# Mutating a nanobody against a glutaredoxin

A tryptophan sits on a helix of this glutaredoxin from Oscillospiraceae, in a site it shares with several acidic residues. Nanobody candidates against that site were built one after another, each by mutating the best design so far. All structures and outcomes here were predicted by a model, and none was tested experimentally.

Target sequence: MKATIYGTLICPDCVELKEWLGAHPEKIGWTWVDITESTQNLKDFLAVRDKSHVFDDVRAAGNIGIPCFVMENGQVVLDAEQACTMLDTAQGE

Starting nanobody: QVQLQESGGGLVQPGGSLRLSCAASGTDLSKHANGWYRQAPGKERELVASIFKGGLPGYAESVEGRFTISRDNVKNTLYLQMNSLKPEDTAMYYCRDFRYQSWGQGTQVTVSS

In silico complex, binder last:
């Protein structure tokens, strides 16, 4: 199973995640999309954020909601440890 | 300010075991991801094991199955259990809280006949 991860290294939570992923380089399939690198990357993230009910509390609080995982099966996960657990378990099959 | 004190290194023969400890102050390791790095002479520092705040571990391919990372949240201490040690594991080992850029002095591990 693979995931697209939306984030930016300006965000400390994203820095922590990116560092943790360094110890799983080949077993966990992931693509990093930096939402501060281009307006297209930001638009791609906002399309997820505006549509998904996972962001209801995030939107109400005025938070960005990163890092954000979009799984290959379409599931959106905001808890990084949960998402990495899902990816790690899928690779073990 | 964040302070990290690594200990538990030493000289061991191939196949031996060591347990490294990292006592932290100025940060609560249970609130962040943390991990162990190593640096062999003439090489870049590399991450060998990491752990999420909830306990999910990760390992570099070169150490998977031989090393185990753990954390004691009460003692605010990170551990690395190293089994089946090989000469290529010889390095200075450092711990780090991933929220911060601070490094300790490290602890030397030498695996030699």
């Amino acid at each position: 199973m693979k995931a697209t991860i939306y984030g930016t290294l300006i965000c400390p939570d994203c820095v922590e995640l990116k560092e943790w992923l360094g110890a799983h380089p080949e077993k966990i399939g992931w693509t990093w999309v930096d939402i501060t690198e281009s307006t297209q990357n930001l638009k791609d993230f906002l399309a997820v954020r505006d549509k998904s009910h996972v962001f209801d509390d995030v939107r109400a609080a005025g938070n960005i909601g990163i890092p954000c995982f979009v799984m290959e099966n379409g599931q959106v996960v905001l808890d990084a440890e949960q998402a990495c657990t899902m990816l790690d378990t899928a690779q073990g099959e | 300010q964040v302070q990290l004190q690594e200990s538990g290194g030493g000289l061991v023969q191939p196949g031996g075991s060591l347990r490294l400890s990292c006592a932290a102050s100025g940060t609560d390791l249970s609130k962040h991801a943390n991990g162990w790095y190593r640096q062999a002479p003439g090489k870049e520092r590399e991450l060998v094991a990491s752990i999420f705040k909830g306990g999910l571990p990760g390992y570099a391919e070169s150490v998977e199955g031989r090393f185990t990372i753990s954390r004691d949240n009460v003692k605010n201490t990170l551990y690395l259990q190293m089994n089946s040690l090989k000469p290529e594991d010889t390095a200075m080992y450092y711990c780090r809280d991933f929220r911060y850029q601070s490094w300790g002095q490290g602890t030397q591990v030498t695996v030699s006949s």

Numbering is sequential along each chain and follows no antibody scheme. Mutations are always in the nanobody.

## H to S at position 32, F to G at position 52

In CDR1, H32 lay against the target's E16, while F52 in CDR2 covered the target's W20, A80, E81 and C84. The candidate with both side chains shortened ranked far lower. No reliable pose emerged, plausibly because so much packing surface was gone, though neither mutation was tested alone.

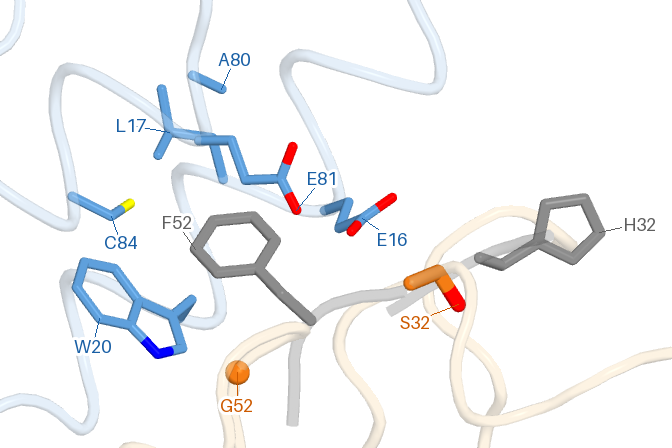
Positions 32 (H to S) and 52 (F to G) near the target's E16, W20 and C84, with old side chains gray, new ones orange and target residues blue. In every panel, a dashed line is a polar contact in that particular model; the discussion ignores those that don't recur across predictions.

## G to H at position 54, L to F at position 56

Both CDR2 residues made backbone hydrogen bonds to the target's E81. L56 also bonded to the target's W20 and packed against W20, E81, C84 and T85. The pair of mutations was expected to reduce affinity. H54 added contacts with E81 and F56 reached the target's D88, but the backbone bond to W20 disappeared, which may have outweighed those gains.

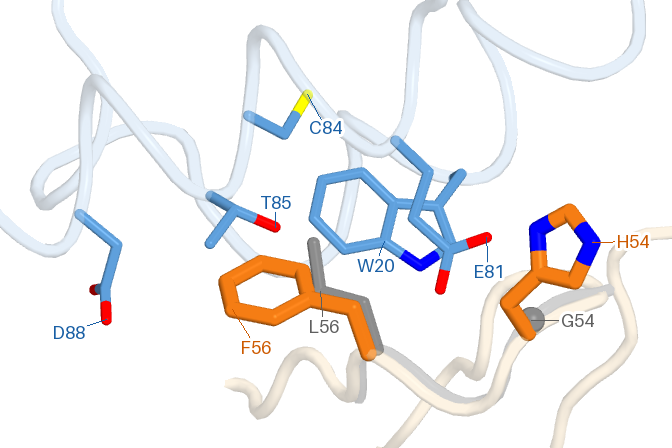
Positions 54 (G to H) and 56 (L to F) beside the target's W20, E81 and D88.

## S to P at position 50

S50 in CDR2 touched the target's W20 and hydrogen-bonded to it, backbone included. With proline there, the candidate ranked higher and became the best design so far. P50 gave up the hydrogen bonds and rested against the target's W20 and A23, suggesting that a compact nonpolar ring suited this spot better than a hydroxyl.

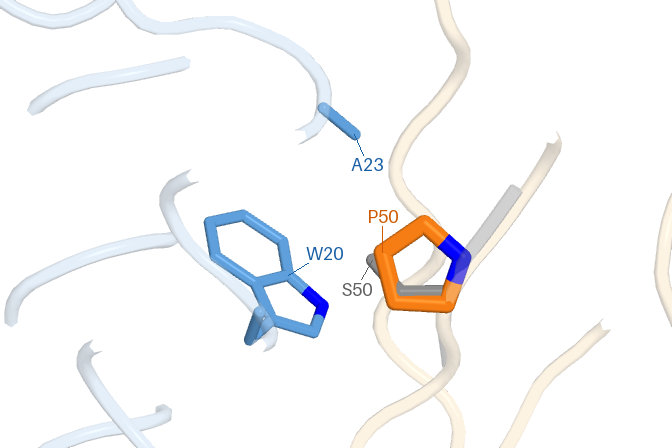
Position 50 (S to P) with the target's W20 and A23.

## A to H at position 33, F to M at position 52

A33 in CDR1 made a backbone hydrogen bond to the target's E16, and F52 covered the patch around the target's W20 and C84. This candidate was superior by the score, so both mutations were carried forward. H33 kept the bond and added packing on E16, while flexible M52 met the same residues as phenylalanine had. Either could have supplied the gain.

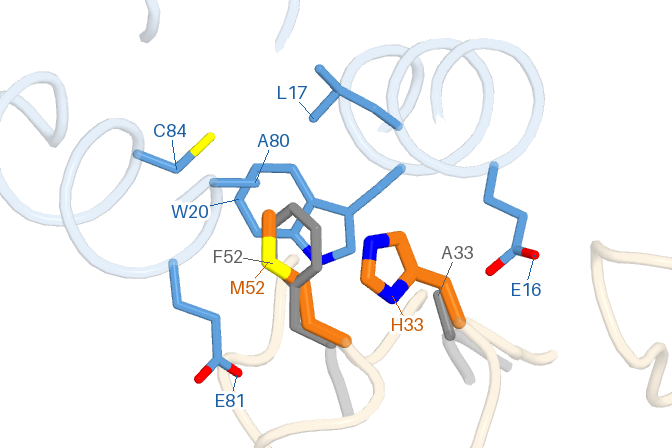
Positions 33 (A to H) and 52 (F to M) near the target's E16, W20 and C84.

## G to L at position 55, L to T at position 56

Both backbones bonded to the target's E81, and L56 also engaged the target's W20 and C84. Predicted affinity fell sharply, and the model could not place the nanobody with confidence. The loop may have needed glycine's backbone freedom, or the shorter, more polar threonine may have covered the patch poorly.

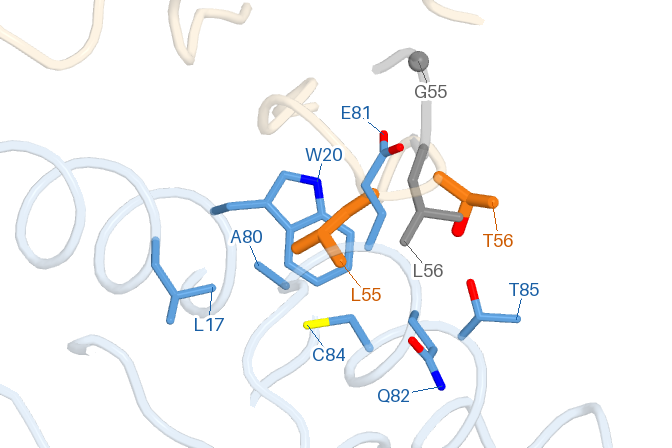
Positions 55 (G to L) and 56 (L to T), overlaid on the earlier pose near the target's W20, E81 and C84.

## P to Y at position 57

P57 in CDR2 only grazed the target's W20. Tyrosine ranked far lower. It made no better contact, and the neighboring L56 lost its backbone bond to W20, so proline had probably been holding the loop in shape.

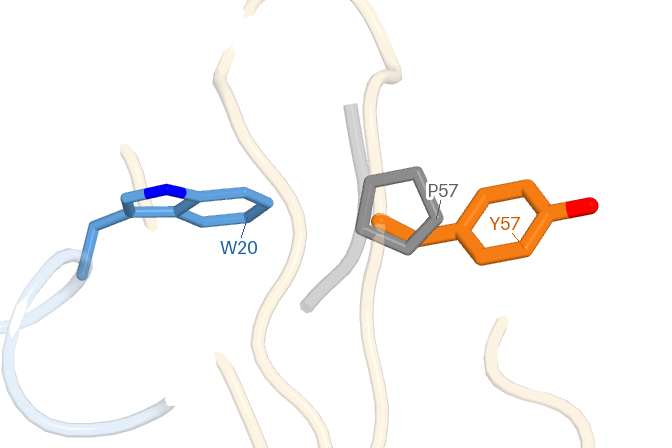
Position 57 (P to Y) and the target's W20.

## L to Y at position 56, R to Y at position 96

L56 sat against the target's W20, E81 and C84, while R96 in CDR3 formed a salt bridge with the target's E19. The double tyrosine candidate was greatly inferior by the score and had no dependable pose. Crowding at 56 or the missing charge at 96 could have been responsible.

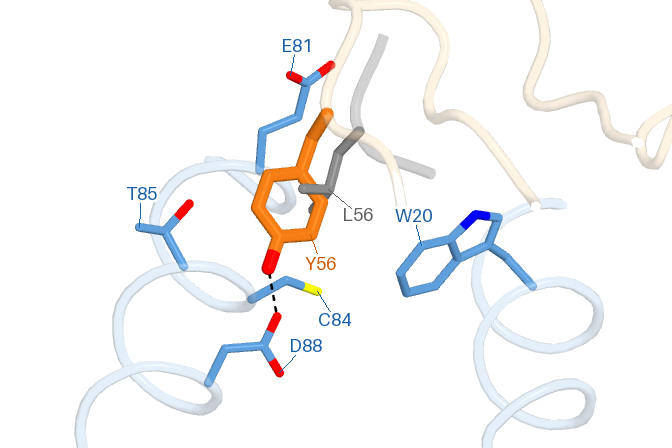
Position 56 (L to Y) beside the target's W20, E81 and C84.

## M to L at position 52

M52 packed against the target's W20, A80, E81 and C84. Leucine was expected to reduce affinity greatly, and no convincing complex was predicted. Because methionine and phenylalanine had both fitted, greasiness alone seemed insufficient: leucine's shorter, forked side chain may have lacked the right reach or shape.

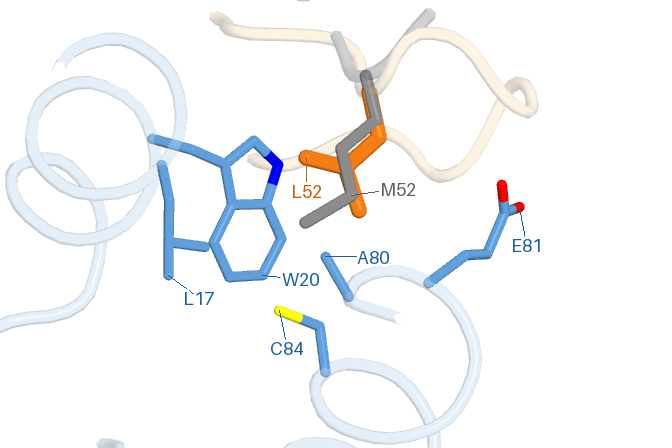
Position 52 (M to L) among the target's W20, A80, E81 and C84.

## K to R at position 31, G to N at position 58

K31 in CDR1 had no stable contact with the target, and G58 in CDR2 merely brushed the target's W20, A23 and H24. The candidate ranked higher and replaced the best design so far. R31 still made no lasting contact, whereas N58 packed on W20 and hydrogen-bonded to the backbone of the target's W20 and L21. An amide suits exposed backbone groups, making N58 the likelier contributor, although it was not tested alone.

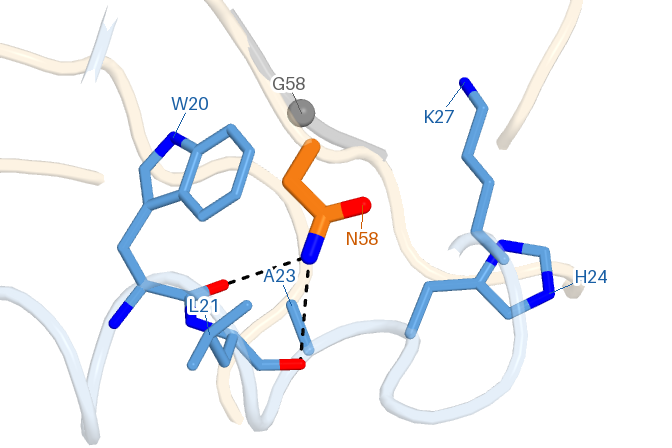
Position 58 (G to N) next to the target's W20 and L21.

## R to Y at position 96, R to L at position 99

These CDR3 arginines formed salt bridges, R96 with the target's E19 and R99 with its D13 and E16. Replacing both was predicted to reduce affinity severely. The pose shifted, Y96 found no steady partner and L99 scarcely reached E16. The acidic helix had presumably lost the positive charges that anchored the loop.

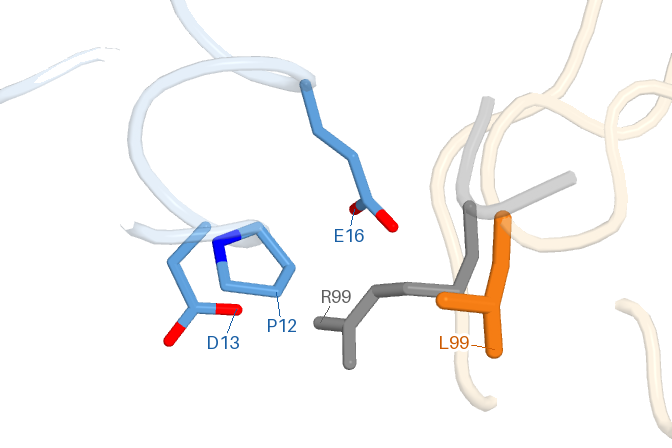
Position 99 (R to L) facing the target's P12, D13 and E16.

## R to F at position 99

Besides its salt bridges, R99 packed against the target's P12 and E16. With phenylalanine, the candidate ranked lower. F99 preserved the packing but could not pair with the acids, and new packing elsewhere did not compensate. This single mutation pointed to the value of the charge itself.

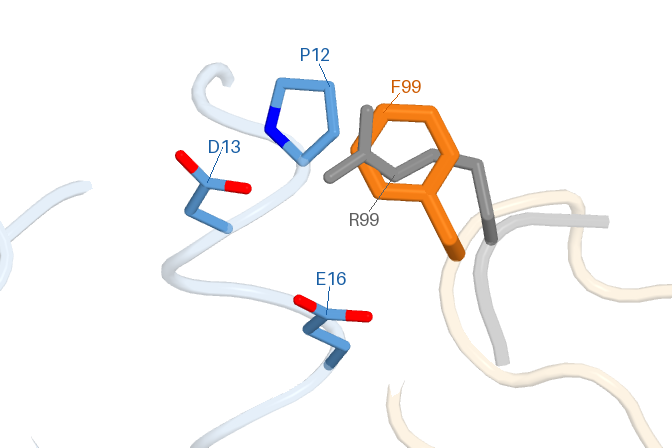
Position 99 (R to F) with the target's P12, D13 and E16.

## Y to N at position 59

Y59 in CDR2 made a backbone hydrogen bond to the target's H24. Asparagine proved far inferior by the score, leaving the pose uncertain. A backbone contact did not explain such dependence on the side chain; the ring may have supported the nanobody's own structure.

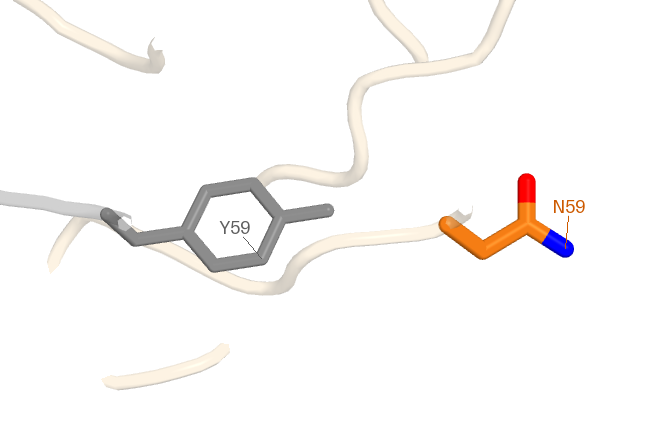
Position 59 (Y to N), overlaid on the earlier pose, with no target residue near enough to draw.

## P to L at position 50, N to F at position 58

P50 rested on the target's W20 and A23, and N58 bonded to the backbone of its W20 and L21. A large drop in rank followed, with no trustworthy pose. Both replacements were bulkier and may not have fitted, and phenylalanine could not reproduce the amide's hydrogen bonds.

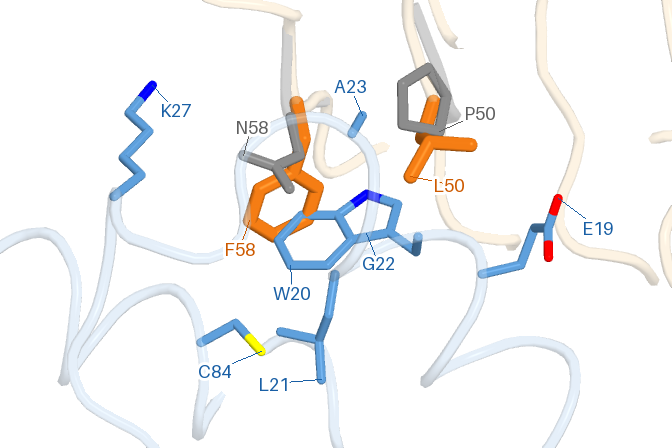
Positions 50 (P to L) and 58 (N to F), overlaid on the earlier pose near the target's W20, L21 and A23.

## P to S at position 50, N to G at position 58

The same two residues, both touching the target's W20, went back to their starting identities. This was expected to reduce affinity substantially. S50 regained its hydrogen bonds to W20, but the packing on the target's A23 and the bonds from N58 were lost, consistent with the earlier gains at these positions.

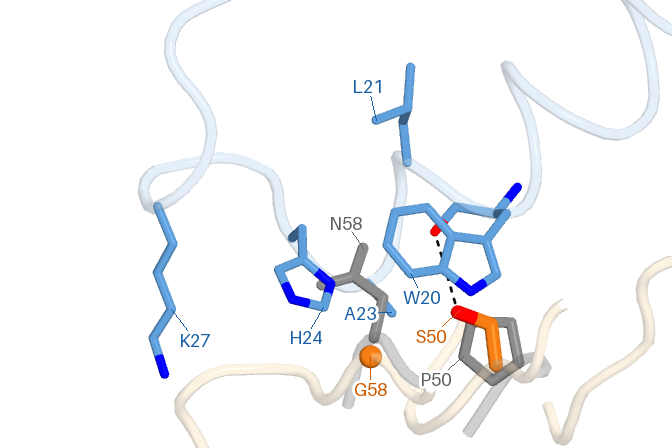
Positions 50 (P to S) and 58 (N to G) beside the target's W20, L21 and A23.

## Y to L at position 59, F to Y at position 98

Y59 bonded through its backbone to the target's H24, and F98 in CDR3 lay against the target's E16 and E19. The candidate ranked much lower. Both new residues kept those contacts, so the interface offered no clear explanation, though position 59 had again lost its ring.

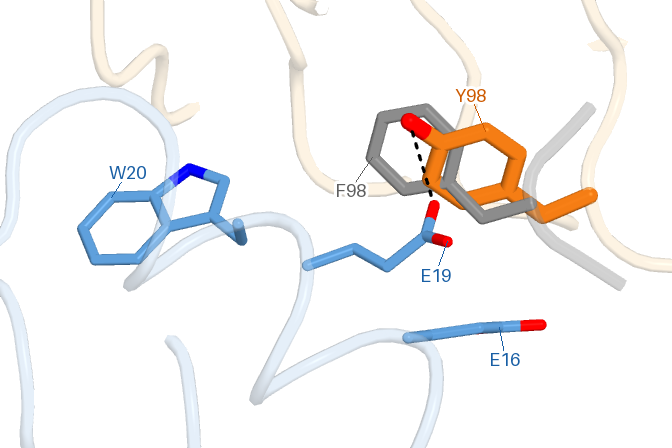
Position 98 (F to Y) near the target's E16, E19 and W20.

## N to T at position 58, F to Y at position 98

N58 bonded to the backbone of the target's W20 and L21, while F98 packed on its E16 and E19. By the score, this pair was far inferior, and no well-defined pose was found. Threonine may have been too short to make the bonds, or the added hydroxyl at 98 may have been poorly accommodated.

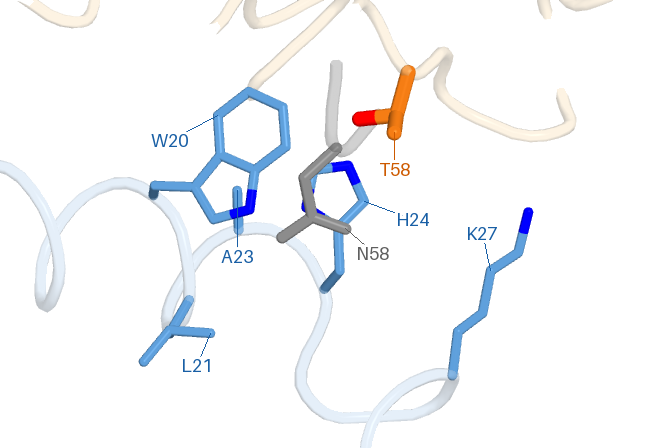
Position 58 (N to T) with the target's W20 and L21.

## M to F at position 52, R to Y at position 96

M52 covered the patch around the target's W20 and C84, and R96 paired with the target's E19. Expected affinity declined steeply. F52 made the same contacts as methionine, but Y96 had no steady partner, and the framework's E64 lost its salt bridge to the target's K27. Since phenylalanine had fitted before, losing R96 was the likelier cause.

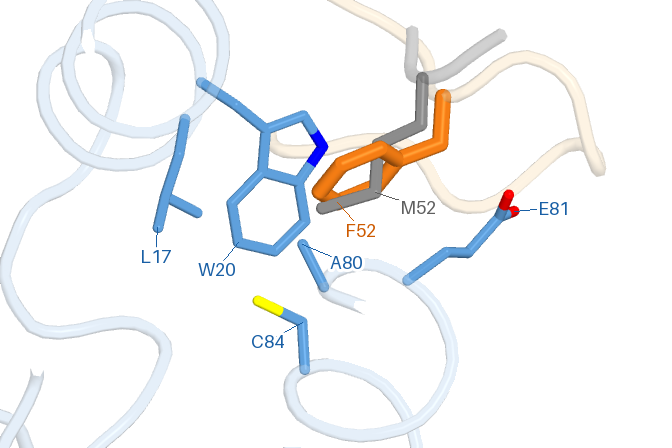
Position 52 (M to F) against the target's W20, A80, E81 and C84.

## G to K at position 54, N to G at position 58

G54 made a backbone bond to the target's E81, and N58 bonded to the backbone of its W20 and L21. This candidate ranked far below the best design so far. K54 kept its bond and gained a salt bridge with the target's D79, but G58 hardly touched the target. The new charge pair apparently could not offset that loss, or lysine itself strained the loop.

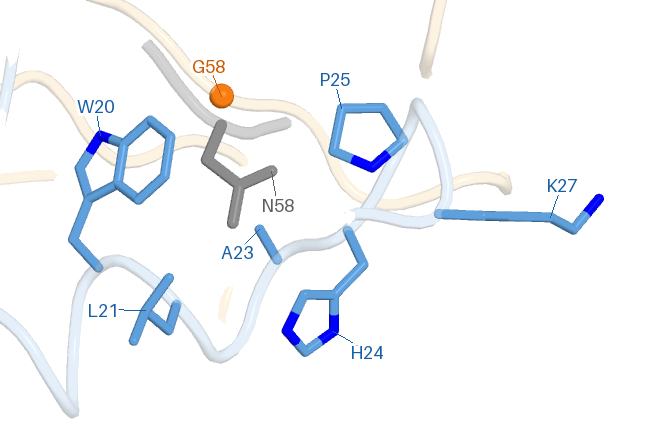
Position 58 (N to G) near the target's W20, L21 and A23.

## The final design

The best design overall carried K to R at position 31, A to H at position 33, S to P at position 50, F to M at position 52 and G to N at position 58. It ranked far higher than the start, with a confidently predicted interface.

Final nanobody: QVQLQESGGGLVQPGGSLRLSCAASGTDLSRHHNGWYRQAPGKERELVAPIMKGGLPNYAESVEGRFTISRDNVKNTLYLQMNSLKPEDTAMYYCRDFRYQSWGQGTQVTVSS

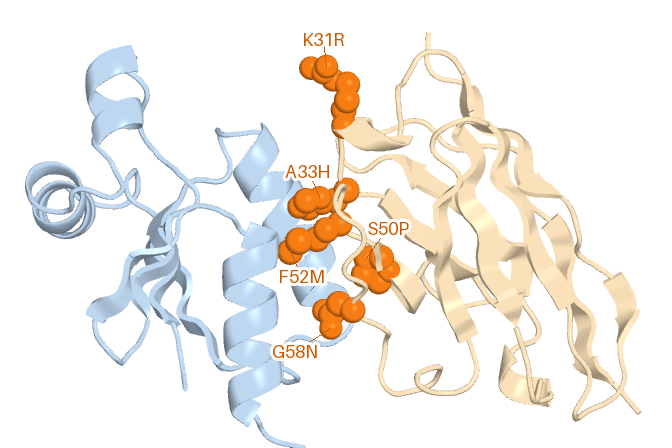
The final complex, with the target pale blue, the nanobody pale orange and the mutated side chains as orange spheres.

## What this target wants from a binder

Around the target's W20, the predictions favor closely fitted CDR2 side chains: compact proline at 50, methionine or phenylalanine at 52, leucine at 56, and asparagine at 58 to reach the target's backbone. They also favor keeping the loop's glycines, P57 and Y59, probably for its shape.

Along the target's acidic D13, E16 and E19, they favor arginines at 96 and 99, with H32, H33 and F98 providing packing. The evidence for charge is most direct at 99, since 96 was never changed alone.

The changes to avoid, by these predictions, are leucine at 52, extra bulk at 54 to 57, loss of the ring at 59 and neutral replacements for the CDR3 arginines. New contacts did not raise the rank in candidates that also gave up the bonds to the target's W20 or the salt bridges to its acidic helix.